# Mutating a minibinder against a Mycolicibacter beta-sandwich protein

The starting design is a 64-residue minibinder that lays a short strand and two helices against an LtfC/p132/Gp6 beta-sandwich domain-containing protein from Mycolicibacter. All structures and outcomes here are computed, and none comes from a binding experiment.

Target, possibly one domain of the full protein: MAIIYIVPRPAGARDDEDDKTRYVVSLTRNADCMFTIRAIDPDTSQPADWNCDVWVYVGLPGGKEQKVVATVTGSDAVVRIESEVGNQVKEGAAWQAVRSLPGSPLSLETPLMVGSFERADGGVPRV

Starting binder: NLSKEFEVFDEKNLDKFLEFLFPKIQERAEKIEKEGASEEEIEILIGLIRFFLEIFEEYIKQQQ

Computed backbone of the complex, before any changes:
């Protein structure tokens, strides 16, 4: 299972220059895909609790997307993309991770990172 | 400089993650040397060194 380490941006911060490495997630036909987004405390530079919900939006054909809610345990947000969703994802499709900070009257959803998918199944036709 | 502290690292660029972590260790060690430290600050530095070594070990495994 792959681990992505992220130093979360402050709420409201804007990354104007996106030359940062995008994480590429590999998908295989008829297999679940799992990866972990691990939060790194900007002050201590070590894993720190998320203390919030985390999810990804998975890009699908036709401009559609699928929300995948991560299982958050301490510093780890474990993303599981079930094969039913993963089989629909095309080479180079995007995904976006967000976190939901509690707030009043509404939660504050902030972007964490963007990534892409690659097909590791050699282009085998869909079932 | 400050924008560099908000980055993403993964198994494909652990060398860059190590380059990110090492200066943080140096900064904390230098501060302790100059100003002293509480028990908590020492524990944070120890934890950071342990974390750095964990990442370094993973990086070395990839070189085999």
């Amino acid at each position: 299972m792959a681990i992505i380490y992220i130093v979360p941006r402050p709420a409201g911060a804007r990354d104007d220059e996106d030359d940062k490495t995008r994480y590429v997630v590999s998908l295989t036909r008829n297999a679940d895909c799992m990866f972990t987004i691990r939060a790194i405390d900007p002050d201590t530079s070590q894993p720190a609790d998320w203390n919030c919900d985390v999810w990804v939006y998975v890009g699908l054909p036709g401009g559609k997307e699928q929300k995948v809610v991560a299982t958050v345990t301490g510093s780890d947000a474990v993303v599981r993309i079930e094969s039913e969703v993963g089989n629909q994802v095309k080479e180079g499709a995007a995904w976006q991770a967000v976190r939901s900070l509690p707030g009043s009257p509404l939660s504050l959803e902030t972007p964490l990172m963007v990534g892409s998918f690659e097909r590791a199944d050699g282009g085998v036709p869909r079932v | 400089n400050l924008s560099k502290e908000f980055e993403v690292f993964d198994e494909k660029n652990l060398d860059k993650f190590l380059e990110f972590l090492f200066p943080k260790i140096q900064e904390r060690a230098e501060k302790i040397e100059k100003e002293g430290a509480s028990e908590e600050e020492i524990e944070i530095l120890i934890g950071l060194i342990r974390f750095f070594l964990e990442i370094f070990e993973e990086y070395i495994k990839q070189q085999q």

The binder's strand pairs with a target strand, its Glu7 and Phe9 making backbone hydrogen bonds to target Val7 and Tyr5. From the helices, binder Phe17 and Phe51 rest on target Tyr5 and Ile40, while binder Arg28, Ile44 and Leu48 meet the target's Asp43 to Gln46 stretch. Each mutant is made from, and compared with, the best design so far, called the incumbent.

## Aspartate 10 to alanine, phenylalanine 51 to aspartate

This pair is strongly disfavored by the calculation, and no reliable pose emerges. Binder Asp10, in a loop, lies against target Ile4 and Tyr23, while Phe51, in the second helix, covers target Tyr5, Ile40, Gln46 and Pro47. A charge on that largely nonpolar patch is probably costly, although the two mutations cannot be separated.

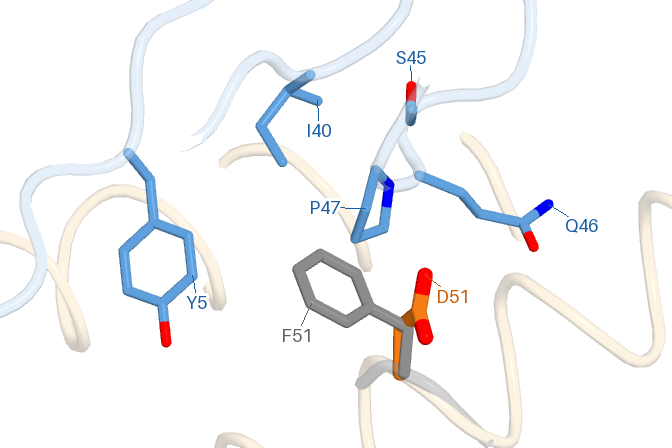
Phenylalanine 51 to aspartate, overlaid on the earlier pose near target Tyr5, Ile40 and Pro47, with the old side chain gray, the new one orange and target residues blue. Throughout, dashed lines are the polar contacts of just the one model drawn; the text follows the consensus of the predictions, so the two can differ.

## Glutamate 5 to aspartate, aspartate 10 to threonine

The mutant underperforms badly in silico. Binder Glu5, in the loop before the strand, only grazes target Val7, and Asp10 rests on target Ile4 and Tyr23. With no dependable model of the new complex, the contacts cannot explain the loss.

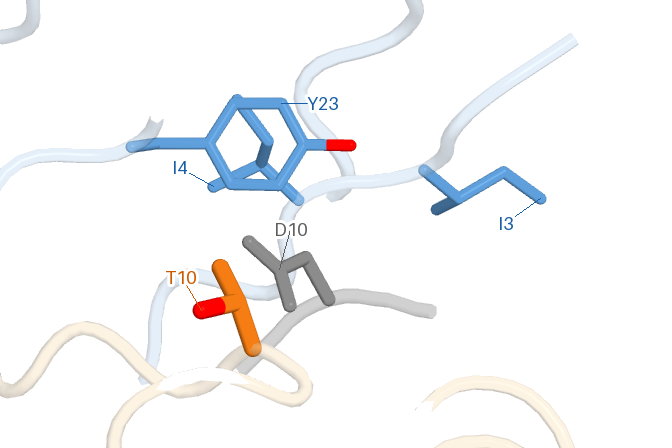
Aspartate 10 to threonine, beside target Ile3, Ile4 and Tyr23.

## Phenylalanine 9 to tyrosine, aspartate 10 to threonine

The predicted effect is positive, and this mutant becomes the incumbent. Binder Tyr9 keeps the backbone hydrogen bond to target Tyr5 and adds packing against target Val7. Thr10 occupies the old site on target Ile4 and Tyr23, where an uncharged side chain may fit more comfortably.

Target Arg9 loses its contact with binder Phe6 but gains a backbone hydrogen bond to binder Glu5 and a salt bridge to binder Glu7. The strand pairing thus lengthens, though neither mutation can be credited alone.

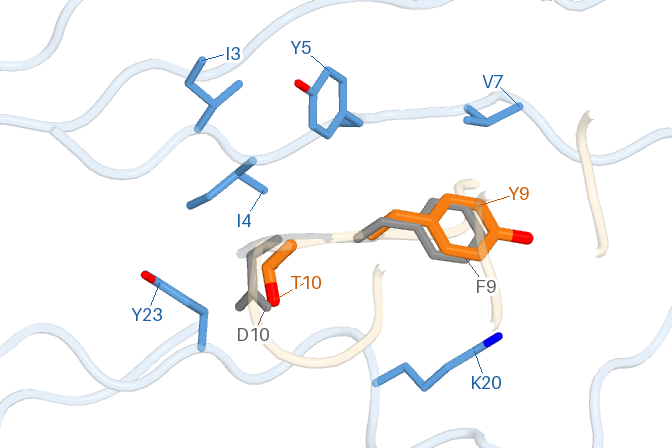
Phenylalanine 9 to tyrosine and aspartate 10 to threonine, with target Ile4, Tyr5, Val7 and Tyr23.

## Glutamate 5 to valine

The calculation finds little difference, so the incumbent stays. Binder Val5 makes the same hydrogen bond to target Arg9 as glutamate does. That bond joins two backbones, which probably explains why such different side chains can serve.

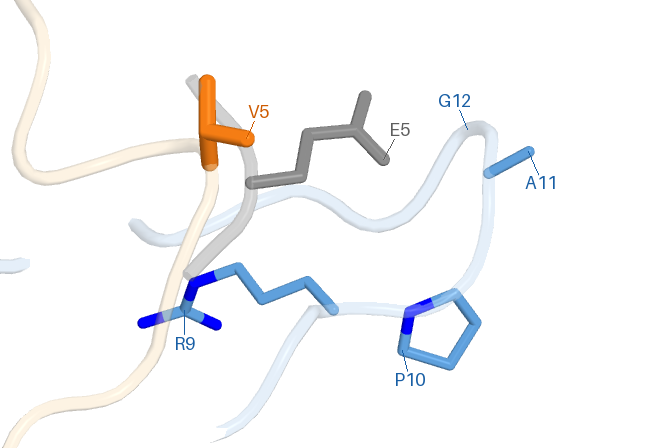
Glutamate 5 to valine, next to target Arg9 through Gly12.

## Phenylalanine 17 to asparagine

This mutation is expected to reduce affinity sharply, and it is discarded. Binder Phe17 projects from the first helix onto target Tyr5 and Ile40, whereas the mutant finds no convincing pose. A small polar amide presumably cannot replace a ring on this hydrophobic surface.

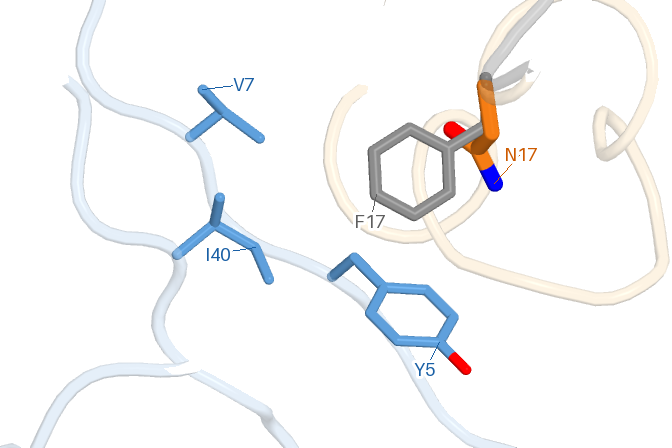
Phenylalanine 17 to asparagine, overlaid on the earlier pose near target Tyr5, Val7 and Ile40.

## Glutamate 11 to glutamine

In silico, the mutant is level with the incumbent, which is retained. Binder Glu11, in a loop, lies against target Tyr23 and hydrogen-bonds to it, while Gln11 merely brushes target Ala2 and Ile3. The lost bond apparently contributes little, as is common where water competes for polar groups.

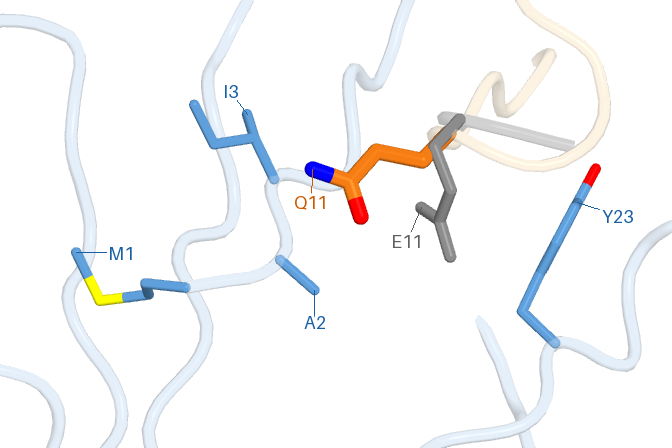
Glutamate 11 to glutamine, with target Ala2, Ile3 and Tyr23.

## Glutamate 7 to aspartate

The calculation favors this mutation, and it is carried forward. Binder Asp7 preserves the strand's backbone hydrogen bond to target Val7, along with the packing and salt bridge to target Arg9. It also sits near the like charge of target Asp19, so the contacts offer no clear reason for the gain. One possibility is that the shorter side chain gives up less freedom in forming the salt bridge.

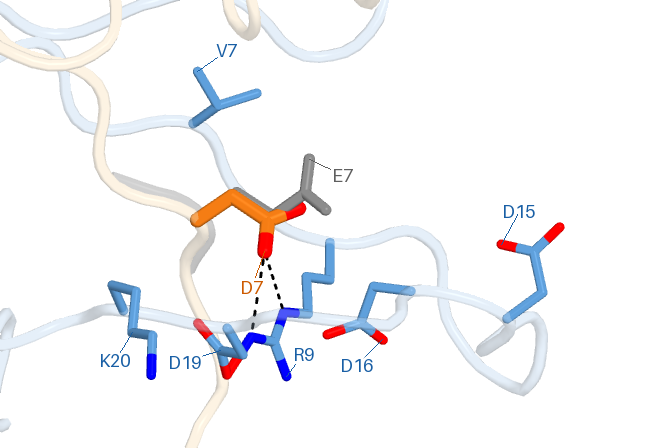
Glutamate 7 to aspartate, among target Val7, Arg9, Asp15, Asp16, Asp19 and Lys20.

## Glutamate 11 to leucine, isoleucine 44 to valine

Here the predicted effect is negative, and neither mutation is kept. Binder Leu11 leaves target Tyr23 for Ala2. In the second helix, Val44 retains isoleucine's contact with target Thr44 and its backbone hydrogen bond to target Gln46. Since glutamine at position 11 also leaves Tyr23, without penalty, that departure is an insufficient explanation. Leucine's nonpolar character or valine's smaller size may be responsible.

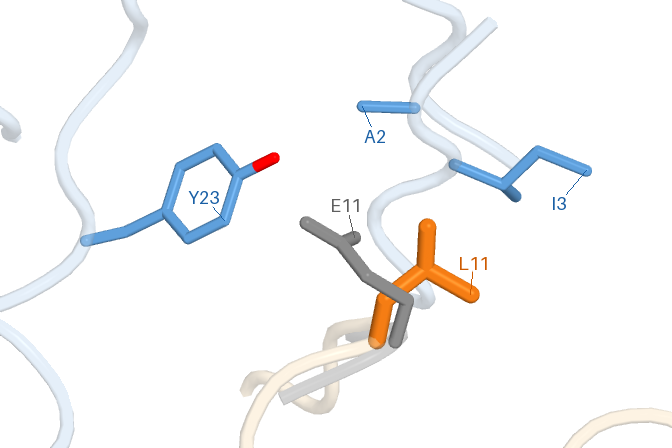
Glutamate 11 to leucine, near target Ala2, Ile3 and Tyr23.

## Aspartate 7 to asparagine, phenylalanine 51 to valine

The mutant falls far behind the incumbent in silico and has no trustworthy pose. Asparagine lacks the charge with which binder Asp7 pairs with target Arg9, and valine is much smaller than the ring covering target Tyr5, Ile40, Gln46 and Pro47. Either loss could account for the result.

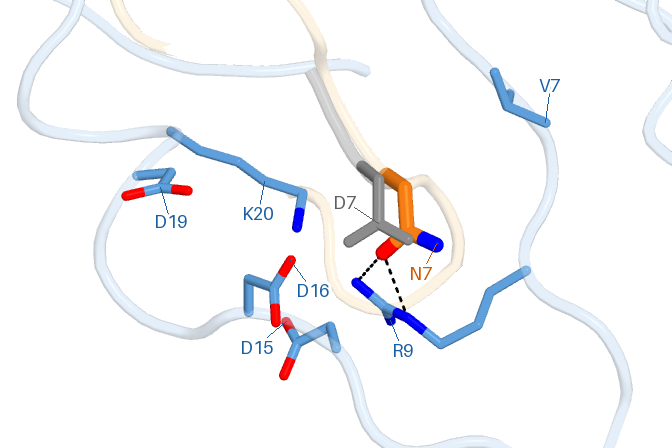
Aspartate 7 to asparagine, with target Val7, Arg9 and Asp19.

## Tyrosine 9 to leucine, leucine 21 to asparagine

A large drop in affinity is predicted, and the binder can no longer be placed reliably. In the incumbent, Tyr9 pairs with target Tyr5 and leans on target Val7, while Leu21, in the first helix, hardly reaches target Ser45. Removing the ring may weaken the interface, or the asparagine may disturb the binder's own helix packing.

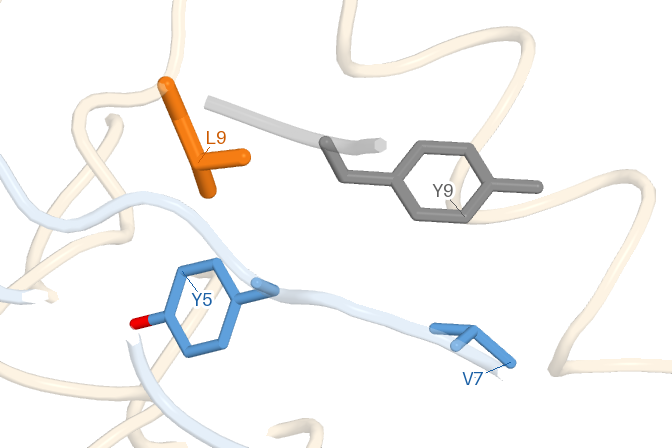
Tyrosine 9 to leucine, overlaid on the earlier pose beside target Tyr5 and Val7.

## Glutamate 5 to aspartate, phenylalanine 51 to leucine

The calculation strongly disfavors this combination. Binder Asp5 keeps the backbone hydrogen bond to target Arg9, but Leu51 only skims target Tyr5, Ile40 and Ser45, where phenylalanine is well seated. Binder Phe17 loses target Ile40, Leu48 loses its backbone hydrogen bond to target Gln46, and Lys24 trades target Ser45 for a hydrogen bond to the backbone of target Pro42.

This loosening suggests that leucine underfills the site. However, Asp5 also appears in an earlier poorly ranked mutant and may share the responsibility.

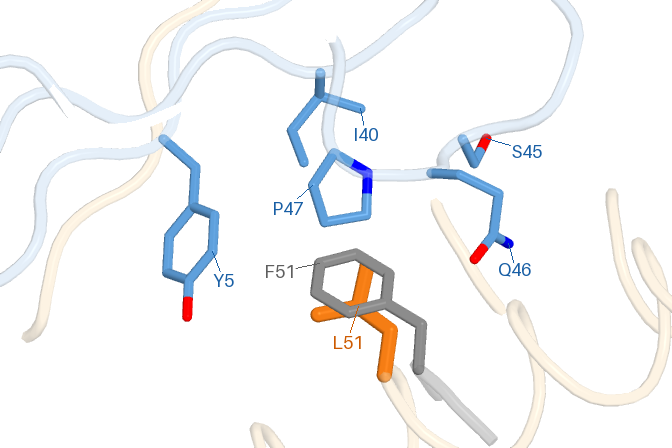
Phenylalanine 51 to leucine, facing target Tyr5, Ile40, Ser45, Gln46 and Pro47.

## Leucine 2 to asparagine

The predicted effect is neutral, leaving the incumbent in place. Position 2 lies in the binder's N-terminal loop, and neither side chain makes lasting contact with the target.

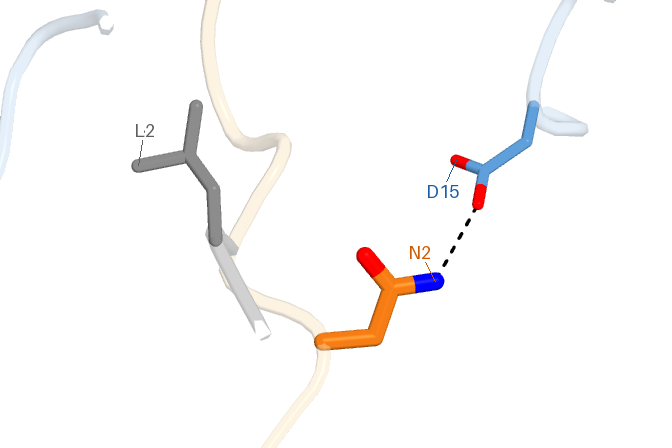
Leucine 2 to asparagine near target Asp15, with the old binder overlaid on the new pose.

## Leucine 2 to asparagine, leucine 48 to serine

This mutant outperforms the incumbent in silico and replaces it. Binder Asn2 still has no stable target contact and is neutral alone, which points to Ser48 in the second helix. Leucine there presses on target Ser45 and Gln46, with a backbone hydrogen bond to the latter, whereas serine only lightly meets target Thr44 to Gln46.

Elsewhere, binder Phe6 gains target Arg99, Phe20 gains target Pro42, and Leu21 settles on target Ser45 as Lys24 leaves it. Less bulk against this polar stretch may let the rest of the binder sit better.

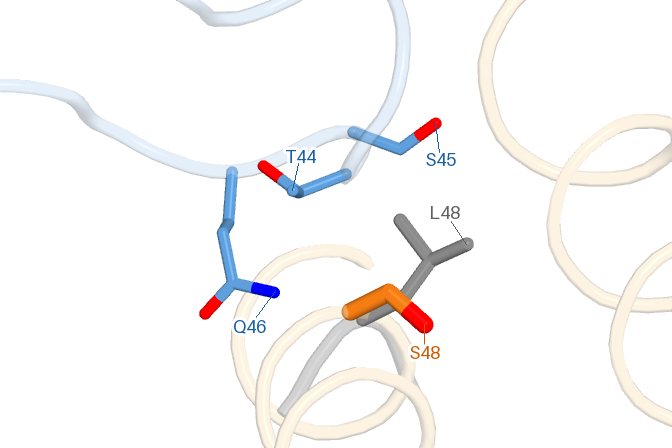
Leucine 48 to serine, opposite target Thr44, Ser45 and Gln46.

## Phenylalanine 6 to tyrosine, tyrosine 9 to glutamate

These mutations are expected to reduce affinity greatly. Binder Phe6, on the strand, nestles among target Ile6, Val7, Pro8, Arg99 and Leu112, but Tyr6 holds no persistent contact. Glu9 keeps the backbone bond to target Tyr5, loses target Val7 and forms a salt bridge with target Arg22.

The binder shifts, breaking the links from its Glu5 to target Arg9 and its Glu11 to target Tyr23. The new charge pair evidently does not compensate, whichever mutation causes the movement.

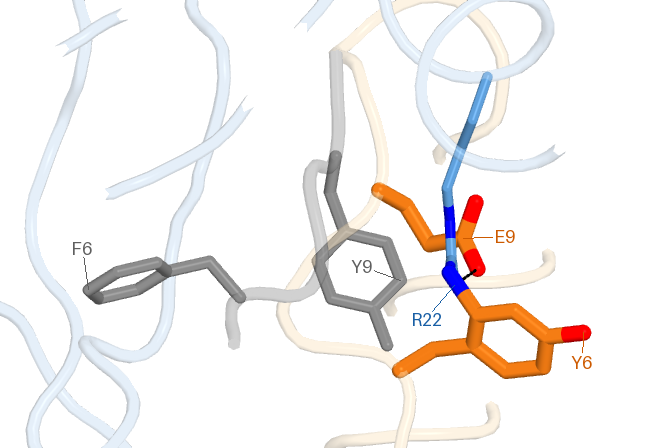
Phenylalanine 6 to tyrosine and tyrosine 9 to glutamate, with target Arg22 and the old binder overlaid on the new pose.

## Phenylalanine 6 to isoleucine

On its own, this mutation is heavily disfavored by the calculation. Binder Ile6 sustains none of phenylalanine's contacts, and the salt bridge from binder Glu54 to target Arg38 also disappears. Hydrophobicity alone seems insufficient. Given the contacts also lost with tyrosine, the site appears to prefer a flat ring without a hydroxyl.

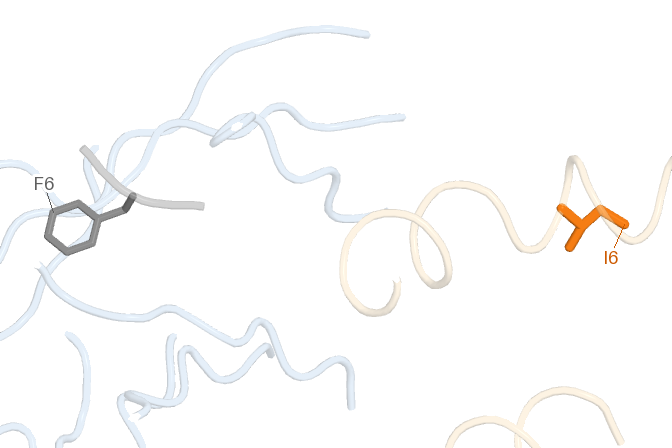
Phenylalanine 6 to isoleucine, with the old binder overlaid on the new pose and no target residue close enough to draw.

## Phenylalanine 17 to histidine, isoleucine 44 to methionine

The predicted effect is strongly negative. Binder His17 still touches target Tyr5 but loses Ile40, while Met44 preserves the contacts with target Thr44 and Gln46. As the pose moves, binder Phe6, Phe20 and Phe51 lose target Arg99, Pro42 and Gln46, respectively. The earlier asparagine result makes polarity at position 17 the likelier cause, although methionine may contribute.

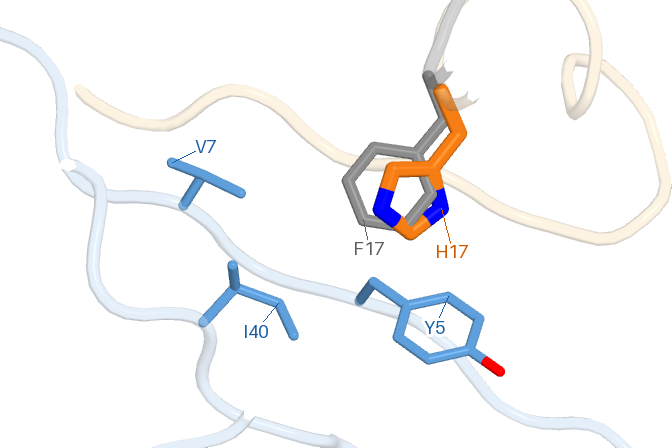
Phenylalanine 17 to histidine, beside target Tyr5, Val7 and Ile40.

## Phenylalanine 6 to valine, tyrosine 9 to threonine

The mutant underperforms by a wide margin in silico and is set aside. Binder Val6 has no consistent target contact. In a displaced pose, Thr9 leaves target Tyr5 and Val7 for Ala2, Ile4 and Val25, hydrogen-bonding to the backbone of target Val24 and Ser26.

Binder Lys12 gains a salt bridge to target Glu118, Asn13 meets target Ile4, and Arg28 bonds to target Ser45. These additions apparently cannot offset the lost pairing of binder Glu5 and Asp7 with target Arg9 and Val7.

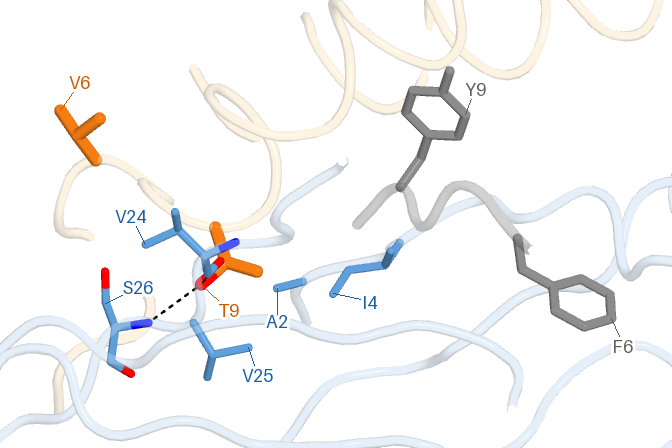
Tyrosine 9 to threonine and phenylalanine 6 to valine, with target Ala2, Ile4 and Val24 through Ser26, the old binder overlaid on the new pose.

## The resulting design

The best design carries Asn2, Asp7, Tyr9, Thr10 and Ser48. The calculation places it far ahead of the starting binder and models its interface with confidence.

Final binder: NNSKEFDVYTEKNLDKFLEFLFPKIQERAEKIEKEGASEEEIEILIGSIRFFLEIFEEYIKQQQ

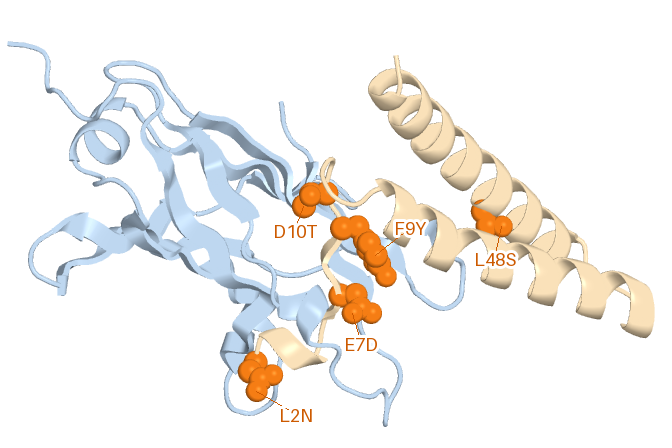
The final complex, with the target pale blue, the binder pale orange and side chains that differ from the start as orange spheres.

## What the target wants from a binder

The predictions favor a strand whose positions 5, 7 and 9 pair with the backbone of target Arg9, Val7 and Tyr5. At binder position 7 they prefer aspartate to glutamate as the partner of target Arg9, and tyrosine 9 with threonine 10 is favored as a pair.

Phenylalanines appear to carry the packing: binder Phe6 against target Ile6, Pro8 and Leu112, and Phe17 and Phe51 over target Tyr5 and Ile40. Single mutations support this at positions 6 and 17, while the evidence at 51 comes from double mutants. At position 48, facing target Thr44 to Gln46, a small serine is preferred to leucine. The binder is more forgiving at positions 2, 5 and 11, which accept asparagine, valine and glutamine, respectively.

The predictions argue against shrinking the three phenylalanines or making them more polar, and against trading the strand pairing for new contacts elsewhere. Aspartate at position 5 and nonaromatic residues at position 9 also merit caution, although neither is tested alone.